Scientist: The target is the bacterial phosphocarrier protein HPr: MIEREVEIINETGLHTRPGNQFVKLAKTFPCDIIVRRGETEFSAKSLLKLMKVGVSKGDHITIVCDGEKENEAIDALSNFLANLTE

The starting antibody Fv is: VH: QVQLVQSGAEVKKPGASVKVSCKASGYTFLYYFMHWVRQAPGQGLEWMGYIFIKIEVTKYAQNFQDRVTMTRDTSISTAYMELSRLRSDDTAVYYCARSAGRYRRGGLDYWGQGTTVTVSS VL: DIVMSQSPSSLSASVGDRVTITCKSSQSLLMSSRGKNPLAWYQQKPGKSPKLLIYWASSRASGVPDRFSGSGSGTDFTLTISSLQPEDFATYYCQQNLGPITFGQGTKLEIK

Colleague: All the structures and binding outcomes here are computed predictions, not measurements.

Scientist: Numbering sequentially along each chain, what does F to E at VH position 33 do?

Colleague: Predicted binding is far weaker. VH F33 rests against the target's F80, N83 and L84, and the variant cannot be placed reliably on HPr. A charged carboxylate probably suits this largely nonpolar patch poorly. The starting design remains the parent, the best so far.

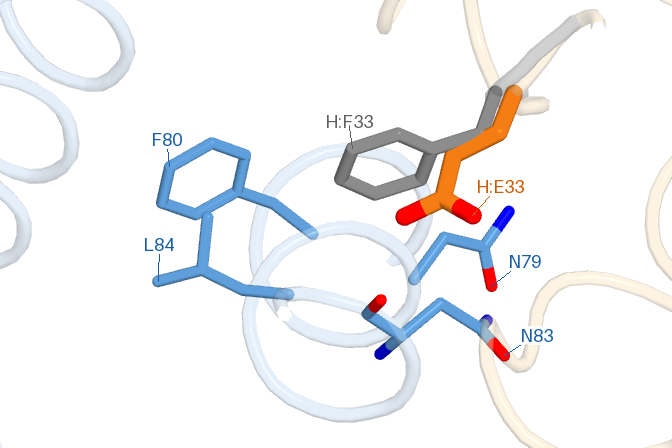
F to E at VH position 33 is overlaid on the parent's pose, with the old side chain gray, the new one orange and target N79, F80, N83 and L84 blue. In every panel, a dashed line is a polar contact in that particular model; some don't hold up in repeat predictions, and the text doesn't count them.

Scientist: What about F to Y at VH position 52 with K to R at VH position 54?

Colleague: Computed binding goes down sharply. In the parent, VH F52 meets target L25 and F80, while VH K54 lies along target L25, T28 and F29. Both substitutions are conservative, yet no dependable complex emerges, and this design cannot separate their effects.

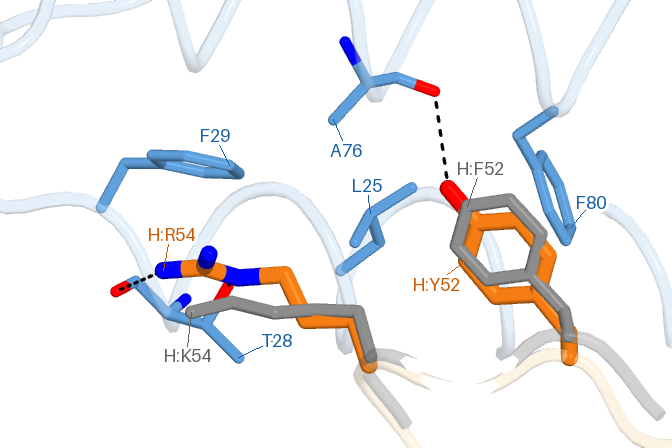
F to Y at VH position 52 and K to R at VH position 54 appear with target L25, T28, F29 and F80.

Scientist: And F to W at VH position 52 with G to S at VH position 106?

Colleague: That design is predicted to bind far worse, and its placement is uncertain. Tryptophan may be too bulky for the space beside target L25 and F80. VH G106 has no consistent target contact, but replacing a flexible glycine could alter CDR-H3.

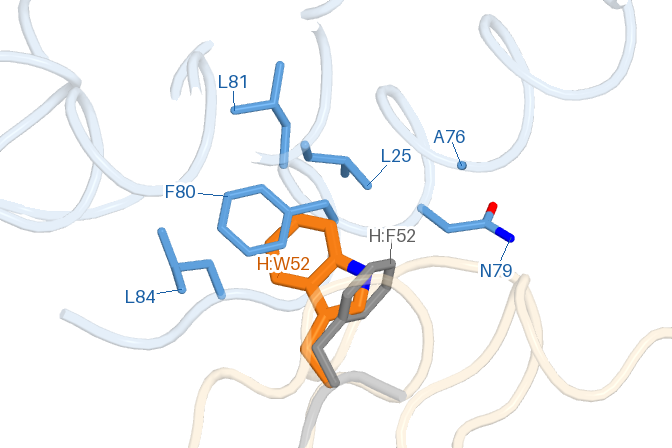
F to W at VH position 52 is overlaid on the parent's pose near target L25, A76 and F80.

Scientist: How does Y to L at VH position 32 fare?

Colleague: It is predicted to be beneficial. In CDR-H1, VH Y32 only grazes target N79, whereas leucine settles against it, perhaps because the branched side chain fits more closely. Although VL R34 loses a hydrogen bond to target H60, this design becomes the parent.

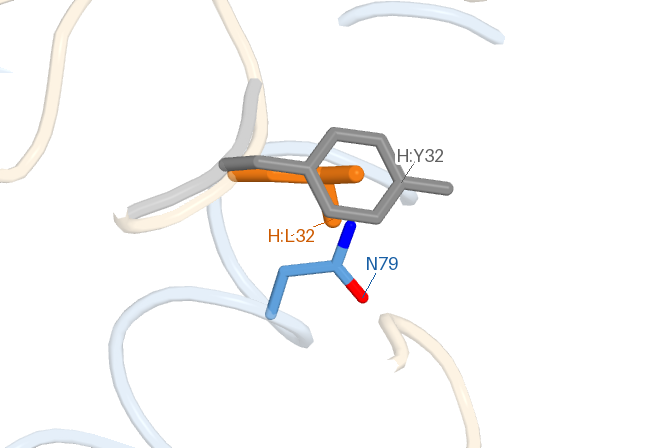
Y to L at VH position 32 is shown beside target N79.

Scientist: Suppose VH takes R to I at position 102, R to L at position 104 and R to K at position 105.

Colleague: Together they are expected to reduce affinity. Isoleucine removes a positive charge near target R4, but leucine gives up the salt bridge from VH R104 to target E7. VH K105 keeps contact with target I9 and L84 while losing hydrogen bonds to A82 and N83. The losses seem to outweigh the gains, even with VL R34 now pairing with target E7.

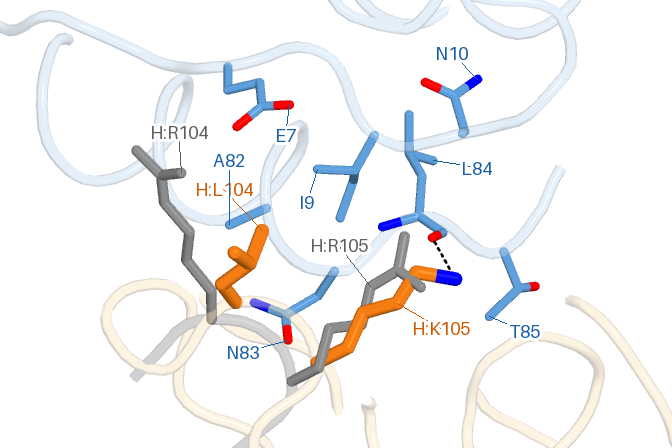
R to L at VH position 104 and R to K at VH position 105 appear with target E7, I9, A82, N83 and L84.

Scientist: What does F to Y at VH position 52 do alone?

Colleague: It is predicted to be strongly deleterious, leaving no trustworthy model of the complex. The only addition is a hydroxyl, so I infer that the nonpolar site at target L25 and F80 lacks room or a hydrogen-bond partner for it.

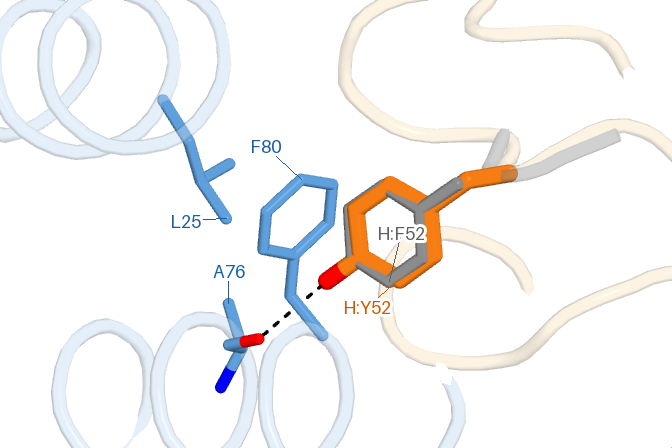
F to Y at VH position 52 is shown with target L25, A76 and F80.

Scientist: How about Y to F at VH position 50 with R to K at VH position 105?

Colleague: Predicted binding falls steeply, with no reliable arrangement of the partners. Phenylalanine lacks the hydroxyl through which VH Y50 bonds to target T85. Lysine offers fewer hydrogen-bond donors than VH R105, which reaches the target backbone at A82 and L84. Either loss could matter.

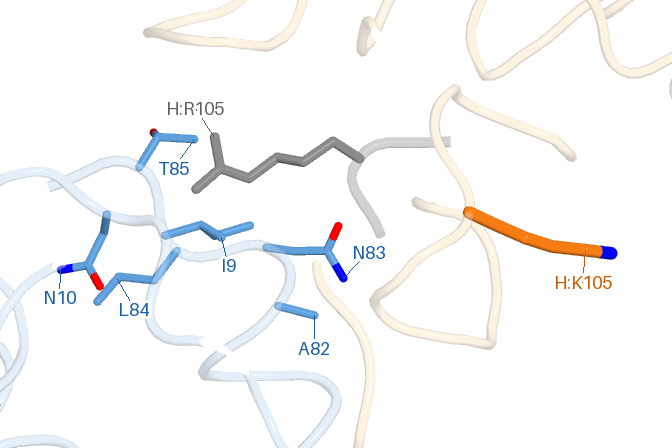
R to K at VH position 105 is overlaid on the parent's pose near target I9, A82, L84 and T85.

Scientist: And F to L at VH position 33?

Colleague: This is expected to reduce affinity greatly, and the binding geometry becomes uncertain. Leucine is still hydrophobic, so that property alone seems insufficient. The surface of target F80, N83 and L84 probably needs the broad, flat ring.

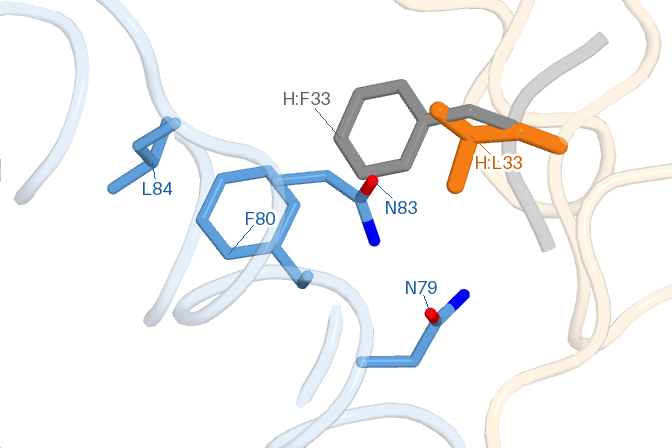
F to L at VH position 33 appears beside target F80, N83 and L84.

Scientist: What happens with R to Y at VH position 102?

Colleague: Computed binding goes up. The arginine sits near target R4, positive beside positive. Tyrosine instead lies against target R4, E5, V6, S78 and N79, hydrogen-bonds to the E5 backbone, and bonds through its own backbone to N79. Neighbouring VH Y103 also engages target R4. Less repulsion and closer packing plausibly outweigh two hydrogen bonds lost by VH R105. This is the new parent.

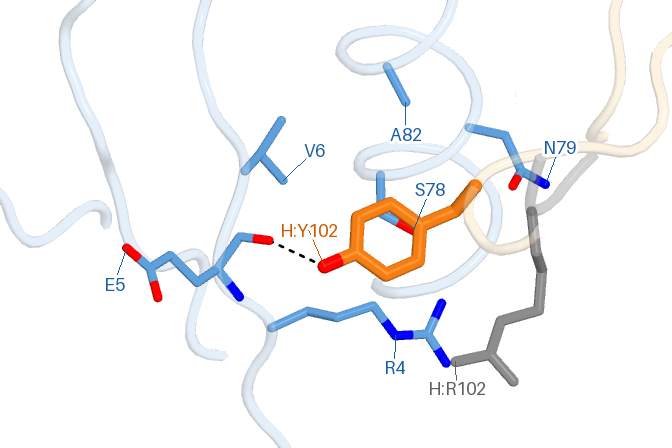
R to Y at VH position 102 is shown among target R4, E5, V6, S78 and N79.

Scientist: What if F to A at VH position 33 accompanies Y to R at VH position 102?

Colleague: The pair is predicted to bind much worse. Alanine still touches target N83 but cannot reach F80 or L84. Arginine forms a salt bridge with target D75, yet restores the like charge near R4 and drops the contacts with E5, V6 and S78. Both substitutions may contribute.

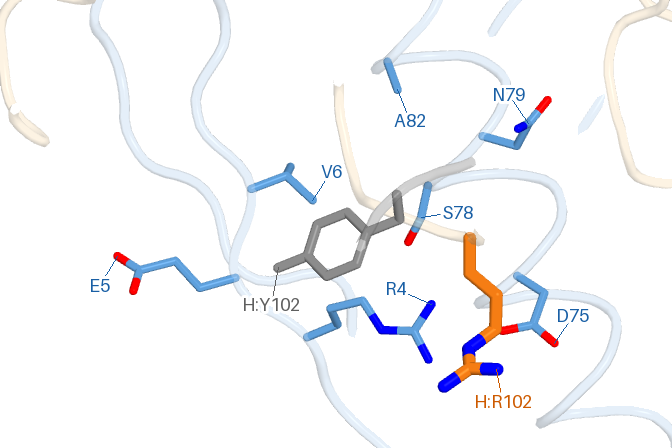
Y to R at VH position 102 appears with target R4, E5, D75 and N79.

Scientist: Take V to Y at VH position 57 with R to S at VH position 105.

Colleague: Predicted binding is stronger, and both carry forward. VH V57 touches target Q21 and F80; tyrosine keeps those, extends to R17, L84 and E86, and hydrogen-bonds to E86. Serine stays against target A82 but gives up the hydrogen bond there and the I9 contact. The backbones of VH T58 and G106 gain bonds to target R17 and N83, respectively. The ring's reach is a plausible explanation, though neither substitution is isolated.

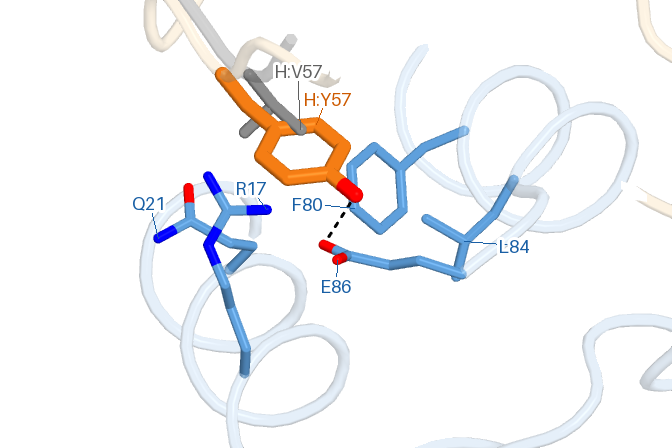
V to Y at VH position 57 is shown with target R17, Q21, F80, L84 and E86.

Scientist: What about T to Q at VH position 58?

Colleague: It is predicted to be deleterious. Either residue bonds to target R17 through its backbone, so the local contacts don't explain the result. Farther away, VH G106 loses its hydrogen bond to target N83.

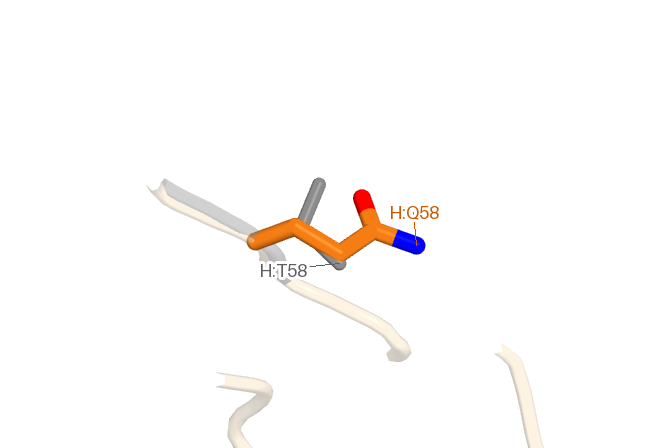
T to Q at VH position 58 is shown, with no target residue near enough to draw.

Scientist: Now consider L to Y at VH position 32, P to M at VL position 38 and N to G at VL position 97.

Colleague: The combination is expected to enhance affinity and becomes the parent. The restored VH Y32 only brushes target N79. VL M38 lightly touches target I9 and A82, where proline has no consistent contact, and VL G97 keeps faint contact with target I9 and T85 but loses N83. Elsewhere, VH K54 gains contact with target F29, and VH S99 with target N83. The benefit may be indirect, through loop positioning, and it does not establish tyrosine as preferable at VH position 32.

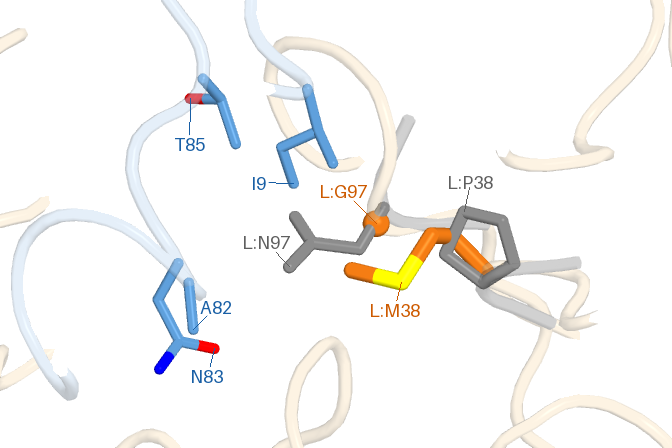
P to M at VL position 38 and N to G at VL position 97 appear with target I9, A82, N83 and T85.

Scientist: In VH, what follows from Y to W at position 31, K to L at position 54 and Y to R at position 102?

Colleague: Computed binding drops a long way. Tryptophan loses contact with target F29, and leucine with target T28. Arginine again brings positive charge beside target R4 and leaves E5, V6 and S78, while VH Y103 lets go of R4. That fits the earlier preference for VH Y102, though all three may share the cost.

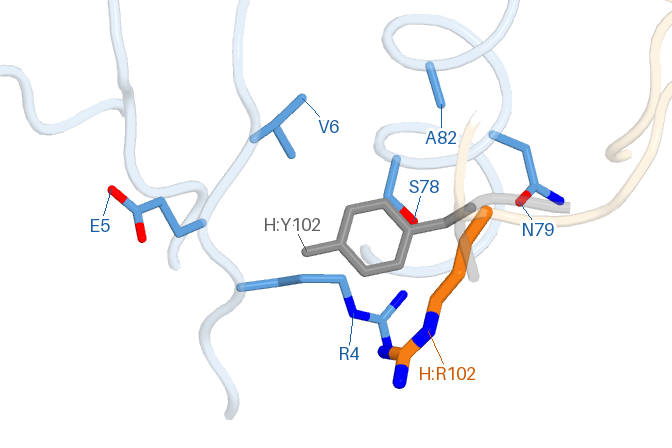
Y to R at VH position 102 is shown near target R4, E5, V6 and S78.

Scientist: Also in VH, how about F to G at position 33, Y to V at position 57 and G to E at position 101?

Colleague: Much weaker binding is predicted. VH G33 has no side chain to cover target F80 and N83, and VH V57 retains only target Q21. VH E101 merely skims target N79, while VH Y50 loses its hydrogen bonds to target T85. Removing two rings probably strips away too much packing.

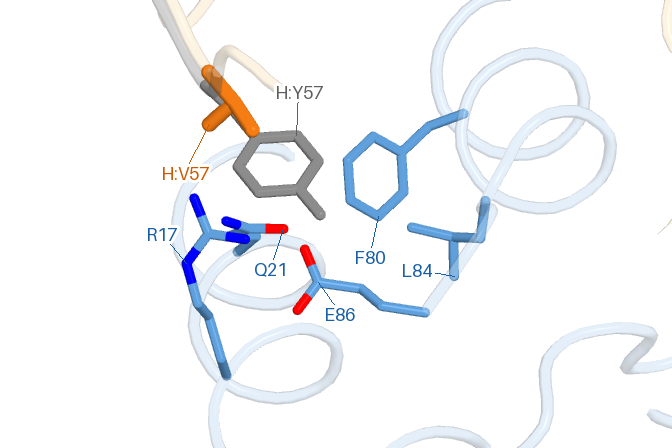
Y to V at VH position 57 appears with target R17, Q21, F80, L84 and E86.

Scientist: And K to R at VH position 54 with S to D at VH position 105?

Colleague: This design is predicted to bind far worse. Arginine keeps the contacts with target L25, T28 and F29 and adds hydrogen bonds to T28, while aspartate stays against target A82. However, hydrogen bonds from VH I55 to target K24 and from VL S32 to target E7 are lost. These changes don't readily explain so large a drop.

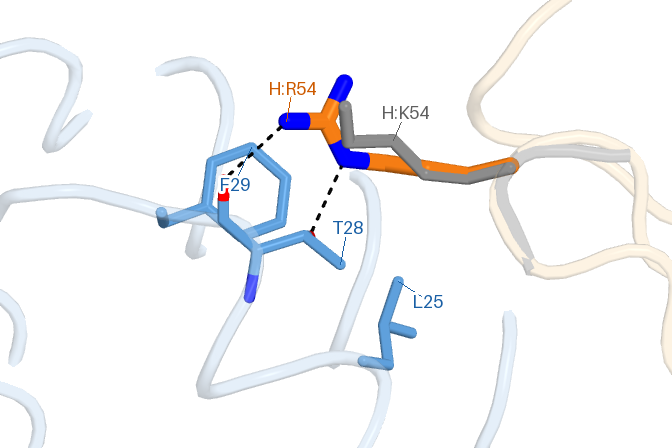
K to R at VH position 54 is shown beside target L25, T28 and F29.

Scientist: What does S to N at VL position 32 do?

Colleague: It is predicted to be about neutral, so the parent stays. The backbone bond to target E7 persists, while the side chain trades its hydrogen bond to E7 for one to the target's G58 backbone, apparently an even exchange.

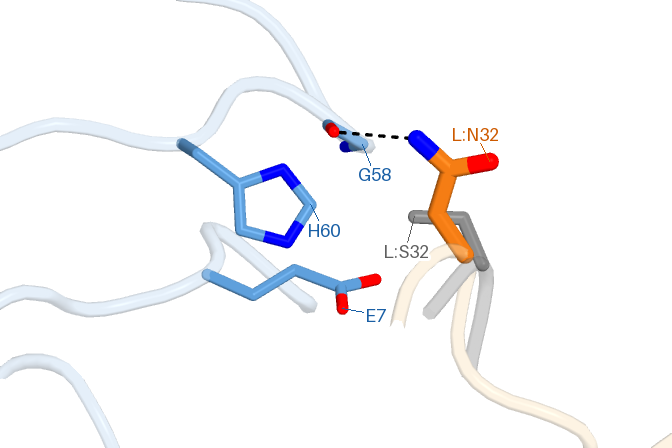
S to N at VL position 32 appears with target E7, G58 and H60.

Scientist: What about F to K at VH position 33, M to V at VL position 31 and G to N at VL position 97?

Colleague: A large loss of affinity is expected, and the complex cannot be modelled with confidence. Lysine puts a charge where the ring meets target F80 and N83. Valine may fall short of target E7 and I9, which VL M31 touches, and asparagine restores bulk near target I9 and T85. Their shares cannot be separated.

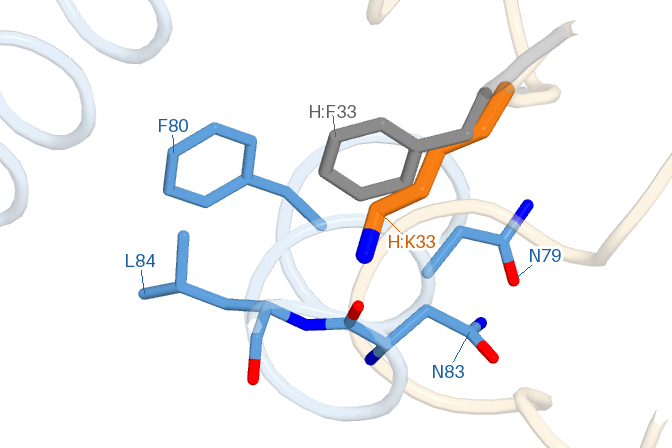
F to K at VH position 33 is overlaid on the parent's pose near target N79, F80, N83 and L84.

Scientist: Which design is best overall?

Colleague: The current parent, which is predicted to bind far better than the start: VH: QVQLVQSGAEVKKPGASVKVSCKASGYTFLYYFMHWVRQAPGQGLEWMGYIFIKIEYTKYAQNFQDRVTMTRDTSISTAYMELSRLRSDDTAVYYCARSAGYYRSGGLDYWGQGTTVTVSS VL: DIVMSQSPSSLSASVGDRVTITCKSSQSLLMSSRGKNMLAWYQQKPGKSPKLLIYWASSRASGVPDRFSGSGSGTDFTLTISSLQPEDFATYYCQQGLGPITFGQGTKLEIK

Its VH carries V to Y at position 57, R to Y at position 102 and R to S at position 105. Its VL carries P to M at position 38 and N to G at position 97. VH position 32 is back to tyrosine, and the interface is modelled with confidence.

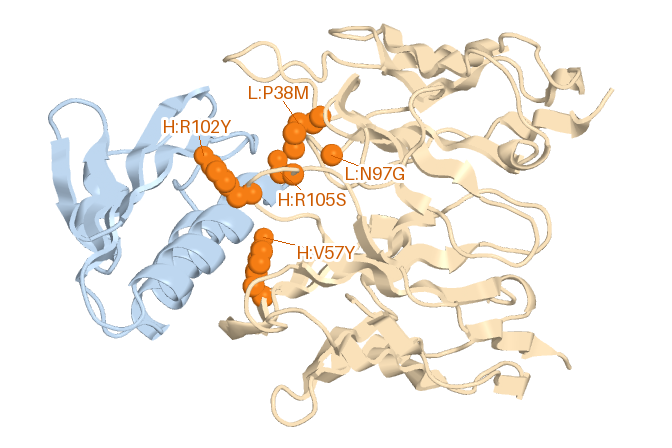
The whole final complex shows the target pale blue and the binder pale orange, with side chains that differ from the start as orange spheres.

Scientist: So what does this target want from a binder?

Colleague: The predictions favor phenylalanine at VH positions 33 and 52, against the nonpolar surface around target F80 and L25. They favor tyrosine at VH position 102, offering an uncharged ring and a hydrogen bond beside target R4 and E5. With support only from combined substitutions, they also favor VH Y57 reaching target E86, the VH Y50 hydroxyl at target T85, and VH Y31 and K54 around target F29.

Backbone hydrogen bonds to target N79 and N83 complete the VH side. On VL, M31 covers target I9, while small polar residues at positions 32 and 33 bond to target E7.

The predictions argue against shrinking or charging VH F33, enlarging VH F52 by even a hydroxyl, and placing arginine at VH position 102 beside target R4.